# Reshaping a minibinder for yeast Regulation of enolase protein 1

The target was Regulation of enolase protein 1 from Saccharomyces cerevisiae: MVESKNTELSQGTWLNKPKSVFQEAGKVTLETDEKTDFWRETFYGFTRDSGHFLGVETGSAFTAQVRVQGSYESLYDQAGIMVRIDDGHWLKAGIEISDGHAMLSSVLTNGKSDWSTAVYGGNARDFWLRVTVEKGVLRIQVSSDKKTWPLVRLAPFPTSDHYLVGPMACTPERGGLKVTFSEWSLTAPLGKALHDLS

The starting design was a 76-residue minibinder: MSEAEVRARIRQLQRGIAALERELARLQNELAQLQASGASGAEIERVKAQISVVRRLLNIGRNELEEKQEQLRQMQ

Modelled complex:
């Protein structure tokens, strides 16, 4: 399989670049800025578009995968993957700290945000995420061992000729969450059936 | 945004935050009643989860309000 240089994190563009970021071969380490978040309107009309996102351009279908290592300490610290078309159409997914628990959290925004959470039983400080977008469907999977990829969420998502996809981090209550993103891959969709958790 | 639009946004945010503050107070009272009555752990955890959601939404709204208030100060 031929590796494409256009799929590397070094080819990405920051939305709200953190003041502290260090990039080396295959790895991005950042510290979050204060009161950063992504949210759009739901119920009360509130909107935040201040979270950190390193977006790698891709075509109309893809699988993206990343390892996330973070030292979550404060309420609502979060890190994971974002898929983005524009400020009104995006997904953020990853681990978010809530009430002393690590939560698998996803916010799917199609005009307005749709928020889903579940307790994460694995190691929140070191996990993998996989996101597949194809033919108007978005699939989110998480892994604690990089071997088995339980489904977190399946949802409709707008089709587009291009998406941005990449690392995302927010700290809505503070700054200074240190997160390392590594083992990044961006490929054509894996083509696996929904029940195939490999 | 114009100054008038920022002022209108601030009022909208304040209304949303006030609604969430009322709901938080209601949920906190419900939790206290459940704890005092010896309610099941499941009932208590349900209300705690609702409080968590409301607190998250308040954080979002309060942070946007702070941003808009700063924008207004810079226009004046």
């Amino acid at each position: 399989m031929v590796e494409s240089k256009n799929t590397e994190l070094s080819q990405g563009t920051w939305l709200n670049k953190p003041k502290s970021v260090f990039q080396e071969a295959g790895k991005v380490t950042l510290e979050t800025d204060e009161k950063t978040d992504f949210w759009r309107e739901t119920f009360y009309g509130f909107t935040r578009d201040s979270g950190h996102f390193l977006g790698v351009e891709t075509g109309s279908a893809f699988t993206a995968q990343v390892r996330v290592q973070g030292s979550y300490e404060s309420l609502y610290d979060q890190a994971g993957i974002m898929v983005r078309i524009d400020d009104g159409h995006w997904l953020k997914a990853g681990i978010e700290i809530s009430d002393g628990h690590a939560m698998l959290s996803s916010v799917l925004t199609n005009g307005k945000s749709d928020w889903s959470t579940a307790v994460y039983g694995g190691n929140a400080r070191d996990f993998w995420l996989r996101v597949t977008v194809e033919k108007g469907v978005l699939r989110i999977q998480v892994s604690s061992d990089k071997k088995t990829w339980p489904l977190v969420r399946l949802a409709p998502f707008p089709t587009s000729d291009h998406y941005l996809v990449g690392p995302m981090a927010c700290t809505p209550e503070r700054g200074g969450l240190k997160v390392t993103f590594s083992e990044w891959s961006l490929t054509a969709p894996l083509g696996k059936a929904l029940h195939d958790l490999s | 945004m114009s100054e008038a639009e920022v002022r209108a946004r601030i009022r909208q945010l304040q209304r949303g935050i006030a609604a969430l503050e009322r709901e938080l107070a209601r949920l906190q009272n419900e939790l206290a009643q459940l704890q005092a009555s010896g309610a099941s752990g499941a009932e208590i955890e349900r209300v705690k989860a609702q409080i968590s959601v409301v607190r998250r939404l308040l954080n979002i709204g309060r942070n946007e309000l702070e941003e808009k208030q700063e924008q207004l100060r810079q226009m004046q």

The target site combined aromatic residues on strands (Trp39, Tyr76, Trp115) and in a loop (Tyr44, Phe46) with charged ones, including Lys35, Asp37, Arg48, Glu96, Asp99 and Glu173. The binder's first helix lay against the aromatic loop, while its second, carrying every mutated position from 49 onward, covered the rest.

All structures and binding effects described here came from computation, not from measurement.

## Round 1

The binder received p.Gly16Phe, p.Arg56Ala, p.Asn63Gln and p.Glu66Tyr. On the target, Gly16 had grazed Tyr44 and Phe46, Arg56 had formed salt bridges with Asp37 and Glu96, Asn63 had rested against Lys35 and Arg48, and Glu66 had paired with Lys35.

Predicted binding was far weaker than for the starting design. The binder could not be placed reliably, so lost salt bridges were only a possible cause.

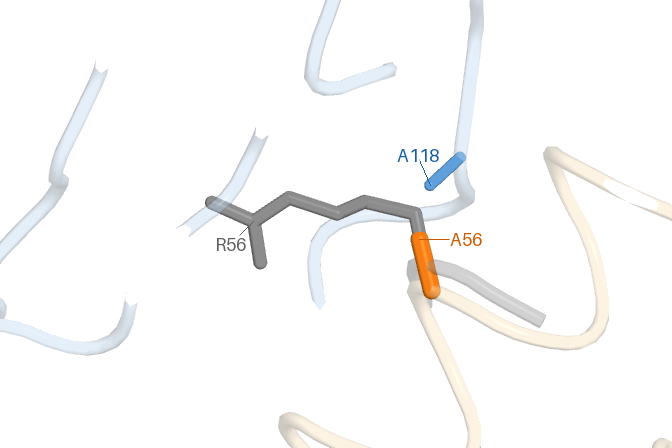
Binder p.Arg56Ala near target Ala118, with the old binder overlaid on the new pose (old side chain gray, new orange, target residues blue). Dashes in these pictures mark polar contacts in a single prediction; the text follows the consensus of the predictions, so the two can differ.

## Round 2

Next, p.Asn63Gln was tried alone. Besides touching target Lys35 and Arg48, Asn63 had hydrogen-bonded to the backbone of target Pro172.

Predicted affinity was lower, and the starting design stayed. Gln63 gained a backbone hydrogen bond with target Arg48, but both it and binder Asn59 lost their bonds to Pro172. The longer side chain probably misplaced the amide.

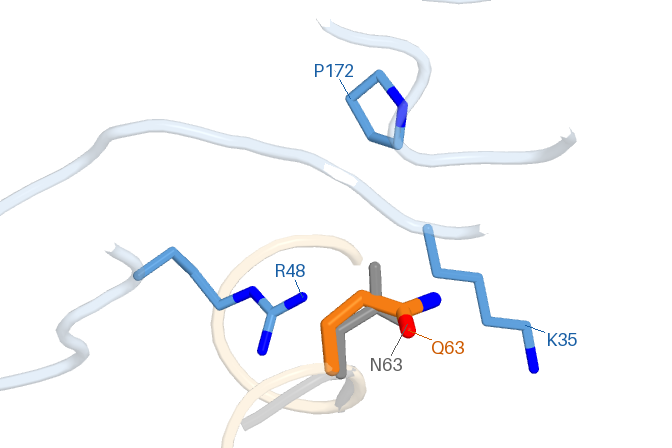
Binder p.Asn63Gln with target Lys35, Arg48 and Pro172.

## Round 3

This round combined p.Ile17Leu, p.Leu20Met, p.Arg55Met and p.Glu67Tyr. Ile17 and Leu20 had touched the target's aromatic loop, Arg55 had brushed its Tyr76, and Glu67 had formed a salt bridge with its Arg48.

The variant was expected to be a far weaker binder than the start. With no trustworthy bound arrangement, contacts could not explain why.

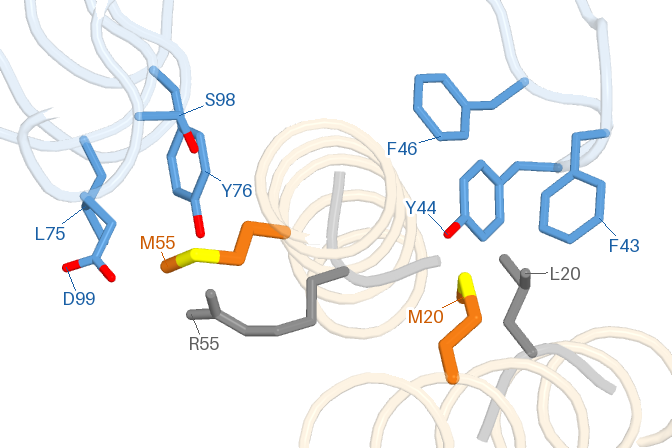
Binder p.Arg55Met and p.Leu20Met with target Tyr44, Phe46 and Tyr76.

## Round 4

The mutations p.Leu57Phe and p.Ile60Met changed two hydrophobic residues. Leu57 had leaned on target Tyr44, and Ile60 on target Trp39 and Phe46.

Predicted binding was stronger, and this became the best design so far. Both positions kept their partners, while Phe57 also reached target Trp39 and Met60 reached target Arg48. A broad ring and a longer, flexible chain plausibly filled this aromatic surface better, although the round did not separate their contributions.

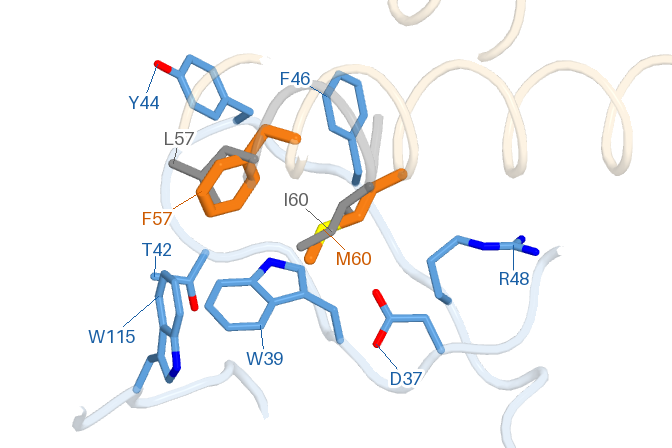
Binder p.Leu57Phe and p.Ile60Met with target Trp39, Tyr44, Phe46 and Arg48.

## Round 5

Here p.Asn59His accompanied the reversal p.Met60Ile. Asn59 had bonded to the backbone of target Pro172, and Met60 had spanned target Trp39, Phe46 and Arg48.

Predicted affinity fell below that of the round 4 design, which was retained. His59 contacted target Tyr76 and Glu173 instead of Pro172, and Ile60 no longer reached Arg48. Either change could have been responsible.

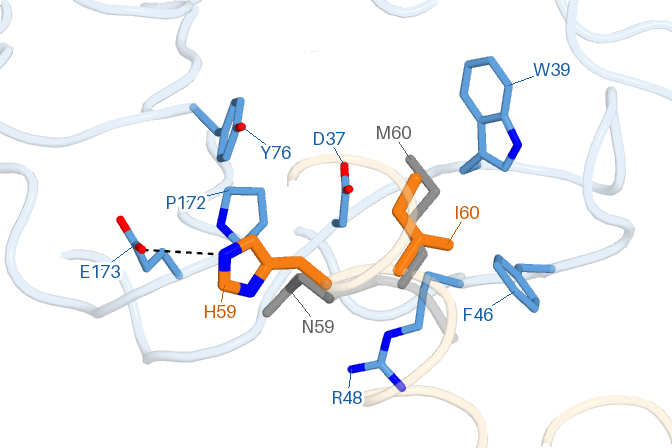
Binder p.Asn59His and p.Met60Ile with target Trp39, Arg48, Tyr76 and Glu173.

## Round 6

The single mutation p.Asn59Glu put an acid in place of the amide bonded to target Pro172.

Predicted binding was much weaker, and Asn59 was kept. Glu59 lost that hydrogen bond and lay against target Glu173, suggesting repulsion between the negative charges.

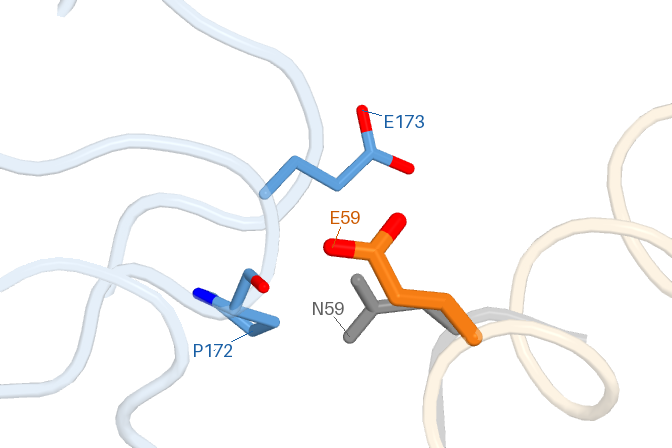
Binder p.Asn59Glu with target Pro172 and Glu173.

## Round 7

Rings entered through p.Arg9His, p.Leu20Trp, p.Asn59Trp and p.Asn63Tyr. Arg9 had bonded to the target backbone at Gly45, and both asparagines at Pro172, while Leu20 had touched target Tyr44 and Phe46.

Predicted affinity was far lower, and the set was discarded. The added bulk may have hindered the fit, but no dependable pose emerged to show this.

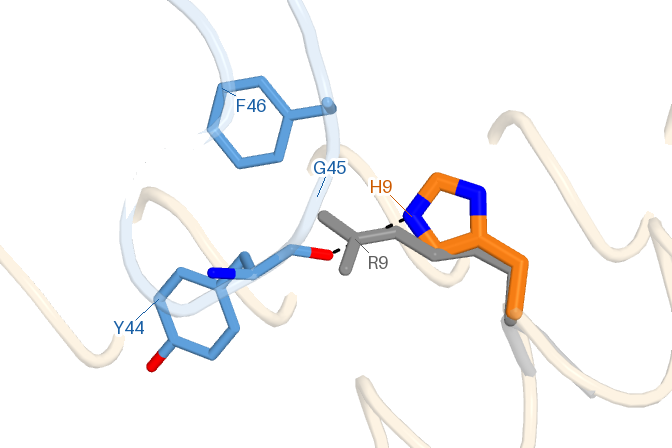
Binder p.Arg9His near target Tyr44, Gly45 and Phe46, with the old binder overlaid on the new pose.

## Round 8

With p.Phe57Gln, a polar amide replaced the ring that had lain against target Trp39 and Tyr44.

The result was expected to be a weaker binder than the round 4 design. Gln57 kept Tyr44 but missed Trp39, as leucine had, suggesting that the ring's reach to the tryptophan mattered.

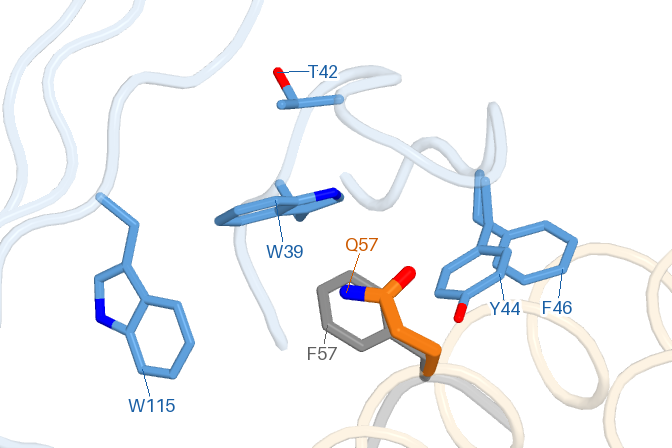
Binder p.Phe57Gln with target Trp39, Tyr44 and Trp115.

## Round 9

This round paired p.Ser52Lys with p.Met60Ile. Ser52 had hydrogen-bonded to target Tyr76, and Met60 had covered target Trp39, Phe46 and Arg48.

Predicted binding weakened, so neither was adopted. Lys52 traded Tyr76 for a salt bridge with target Asp99, and Ile60 lost Arg48. The new charge pair apparently did not repay those losses.

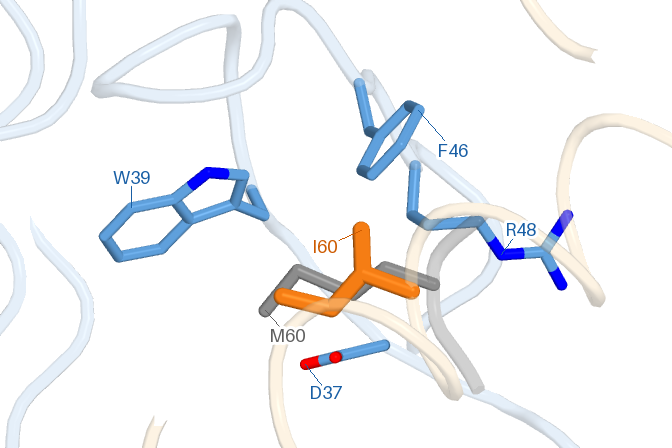
Binder p.Met60Ile with target Asp37, Trp39, Phe46 and Arg48.

## Round 10

The mutation p.Asn59Ile exchanged the amide bonded to target Pro172 for a branched hydrocarbon.

Predicted affinity was higher, making this the best design so far. Ile59 nestled against target Tyr76, Pro172 and Glu173, while binder Arg55 gained a hydrogen bond to Tyr76 and a salt bridge with Glu173. Nonpolar contact with the tyrosine and proline rings seemed to outweigh the lost bond.

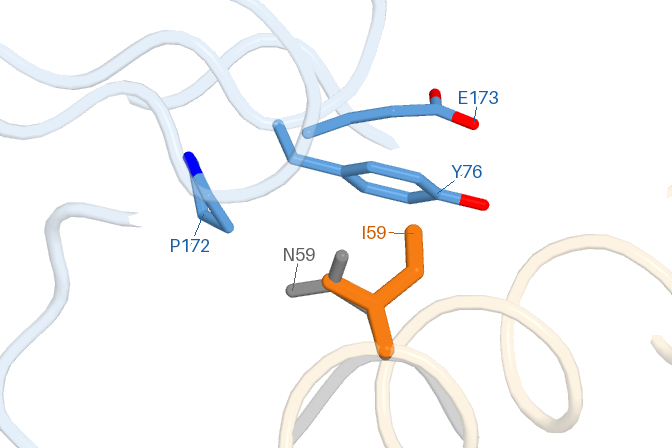
Binder p.Asn59Ile with target Tyr76, Pro172 and Glu173.

## Round 11

The next set was p.Ala49Arg, p.Ser52Thr, p.Val53Phe and p.Arg55Met. Ala49 had skimmed target Asp99, Ser52 had bonded to target Tyr76, Val53 had lacked a steady partner, and Arg55 had engaged target Tyr76 and Glu173.

Predicted binding was slightly stronger, and all four were carried forward. On the target, Arg49 met Asp99, Thr52 fitted against Leu75 and Tyr76, and Phe53 reached Trp115, whereas Met55 only grazed Tyr76. Added packing may have narrowly offset the lost polar contacts, but no single mutation could be credited.

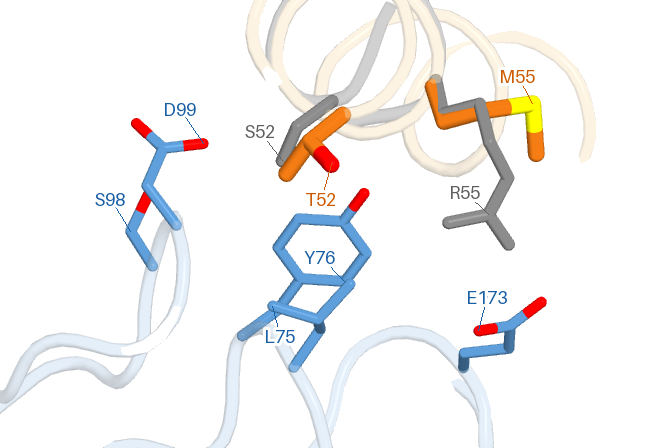
Binder p.Ser52Thr and p.Arg55Met with target Leu75, Tyr76 and Glu173.

## Round 12

On the first helix, p.Leu20Trp enlarged a residue that had touched target Tyr44 and Phe46.

Compared with the round 11 design, predicted affinity was lower. Trp20 swapped Tyr44 for target Phe43, and binder Phe57 lost target Trp39 and Trp115. The large indole probably disturbed the neighboring helix's fit.

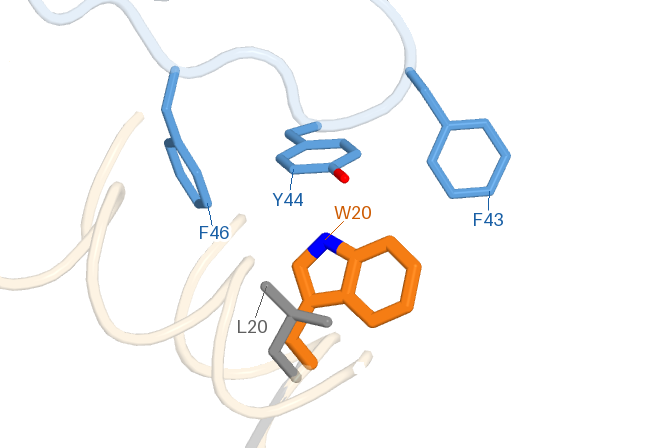
Binder p.Leu20Trp with target Phe43, Tyr44 and Phe46.

## Round 13

The second helix received p.Thr52Ser, p.Phe57Met, p.Ile59Ser and p.Met60Ile. On the target, Thr52 had contacted Leu75 and Tyr76; Phe57 had met Trp39, Tyr44 and Trp115; Ile59 had covered Tyr76, Pro172 and Glu173; and Met60 had extended to Arg48.

This variant was expected to be a much weaker binder and was dropped. Ser52 and Ser59 hydrogen-bonded to target Asp99 and Glu173, respectively, but the mutated positions lost Leu75, Trp115, Pro172 and Arg48. Reduced packing was the likely shared cost.

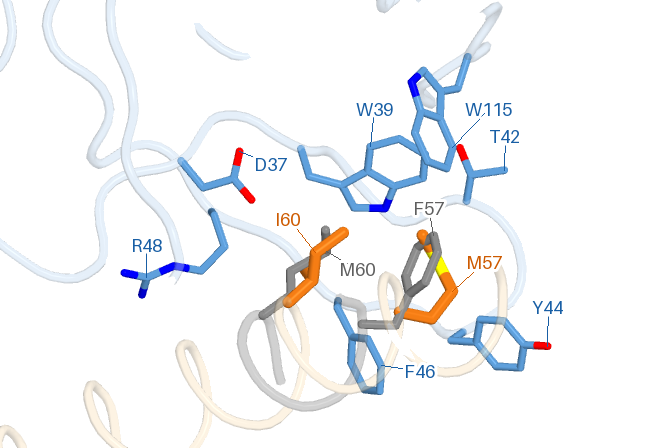
Binder p.Phe57Met and p.Met60Ile with target Trp39, Tyr44, Arg48 and Trp115.

## Round 14

Here p.Arg56Met came with p.Met60Ile. Arg56 had formed salt bridges with target Asp37 and Glu96, close to the target's like-charged Lys92, and Met60 had reached target Arg48.

Predicted binding was far weaker, and both were rejected. Met56 touched target Tyr76 and Trp115 but could not pair with the acids, and Ile60 lost Arg48. The missing salt bridges probably mattered, though position 56 was never changed alone.

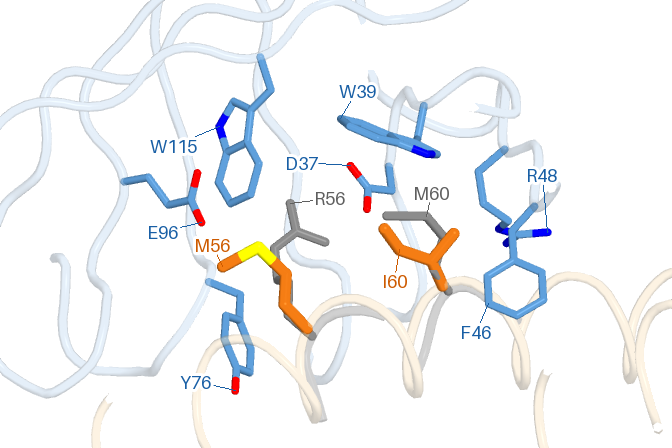
Binder p.Arg56Met and p.Met60Ile with target Asp37, Arg48, Glu96 and Trp115.

## Round 15

The mutation p.Glu64Gln neutralized a residue that had touched target Thr47 and hydrogen-bonded to its backbone.

Predicted affinity was essentially unchanged, so Glu64 stayed. Gln64 preserved those contacts and added target Phe46, suggesting that the charge was dispensable.

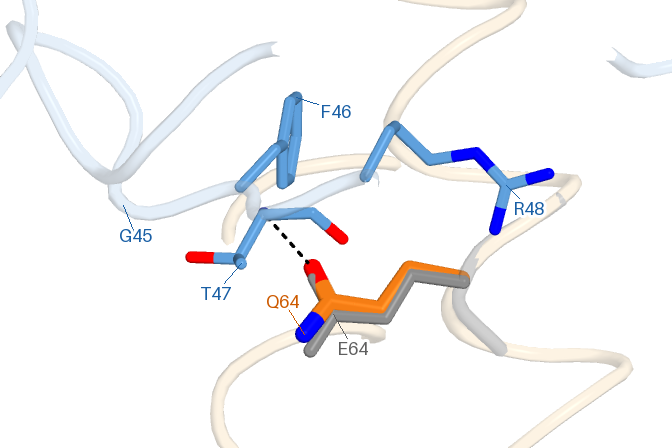
Binder p.Glu64Gln with target Phe46 and Thr47.

## Round 16

This round joined p.Ile59Thr with p.Met60Ile. Ile59 had rested on target Tyr76, Pro172 and Glu173, and Met60 on target Trp39, Phe46 and Arg48.

Predicted binding was much weaker than for the best design so far. Thr59 hydrogen-bonded to Glu173 but lost Tyr76, Ile60 lost Arg48, and binder Thr52 no longer packed against target Leu75 or Tyr76. Again, a new hydrogen bond seemed a poor trade for packing.

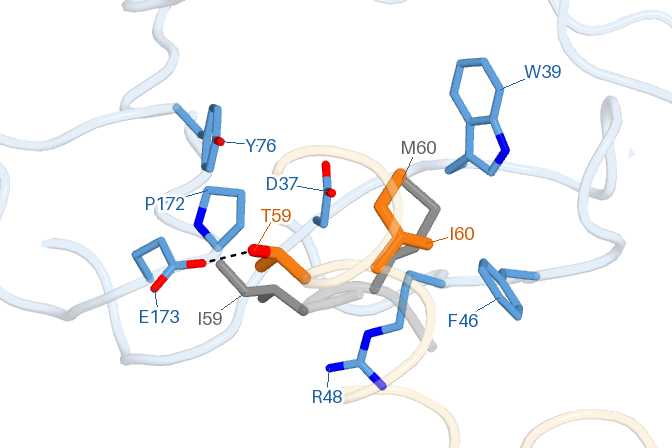
Binder p.Ile59Thr and p.Met60Ile with target Arg48, Tyr76, Pro172 and Glu173.

## What the predictions favored

The best design overall came from round 11: MSEAEVRARIRQLQRGIAALERELARLQNELAQLQASGASGAEIERVKRQITFVMRFLIMGRNELEEKQEQLRQMQ

It carried p.Ala49Arg, p.Ser52Thr, p.Val53Phe, p.Arg55Met, p.Leu57Phe, p.Asn59Ile and p.Ile60Met. Its interface was confidently modelled, and its predicted binding was far stronger than at the start.

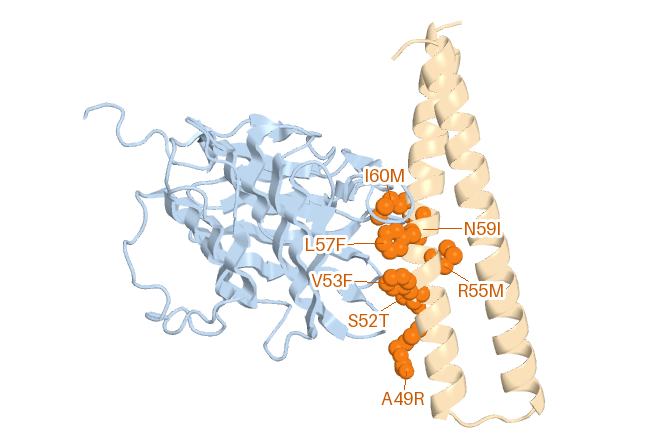
The final complex, with the target pale blue, the binder pale orange and the mutated side chains as orange spheres.

The predictions favored a hydrophobic face on the binder's second helix. The clearest evidence supported an aromatic ring at 57, against target Trp39 and Tyr44, and a branched nonpolar residue at 59, against target Tyr76 and Pro172. Combined mutations also pointed to a long, flexible methionine at 60 and a positive arginine at 56 facing target Asp37 and Glu96, with weaker support for binder Thr52 and Phe53.

Elsewhere on the binder, the predictions preferred leucine to tryptophan at 20 and asparagine to glutamine at 63, while 64 accepted either an acid or an amide. They disfavored a negative charge beside target Glu173, excess bulk against the target's aromatic loop, and polar replacements that gave up close packing.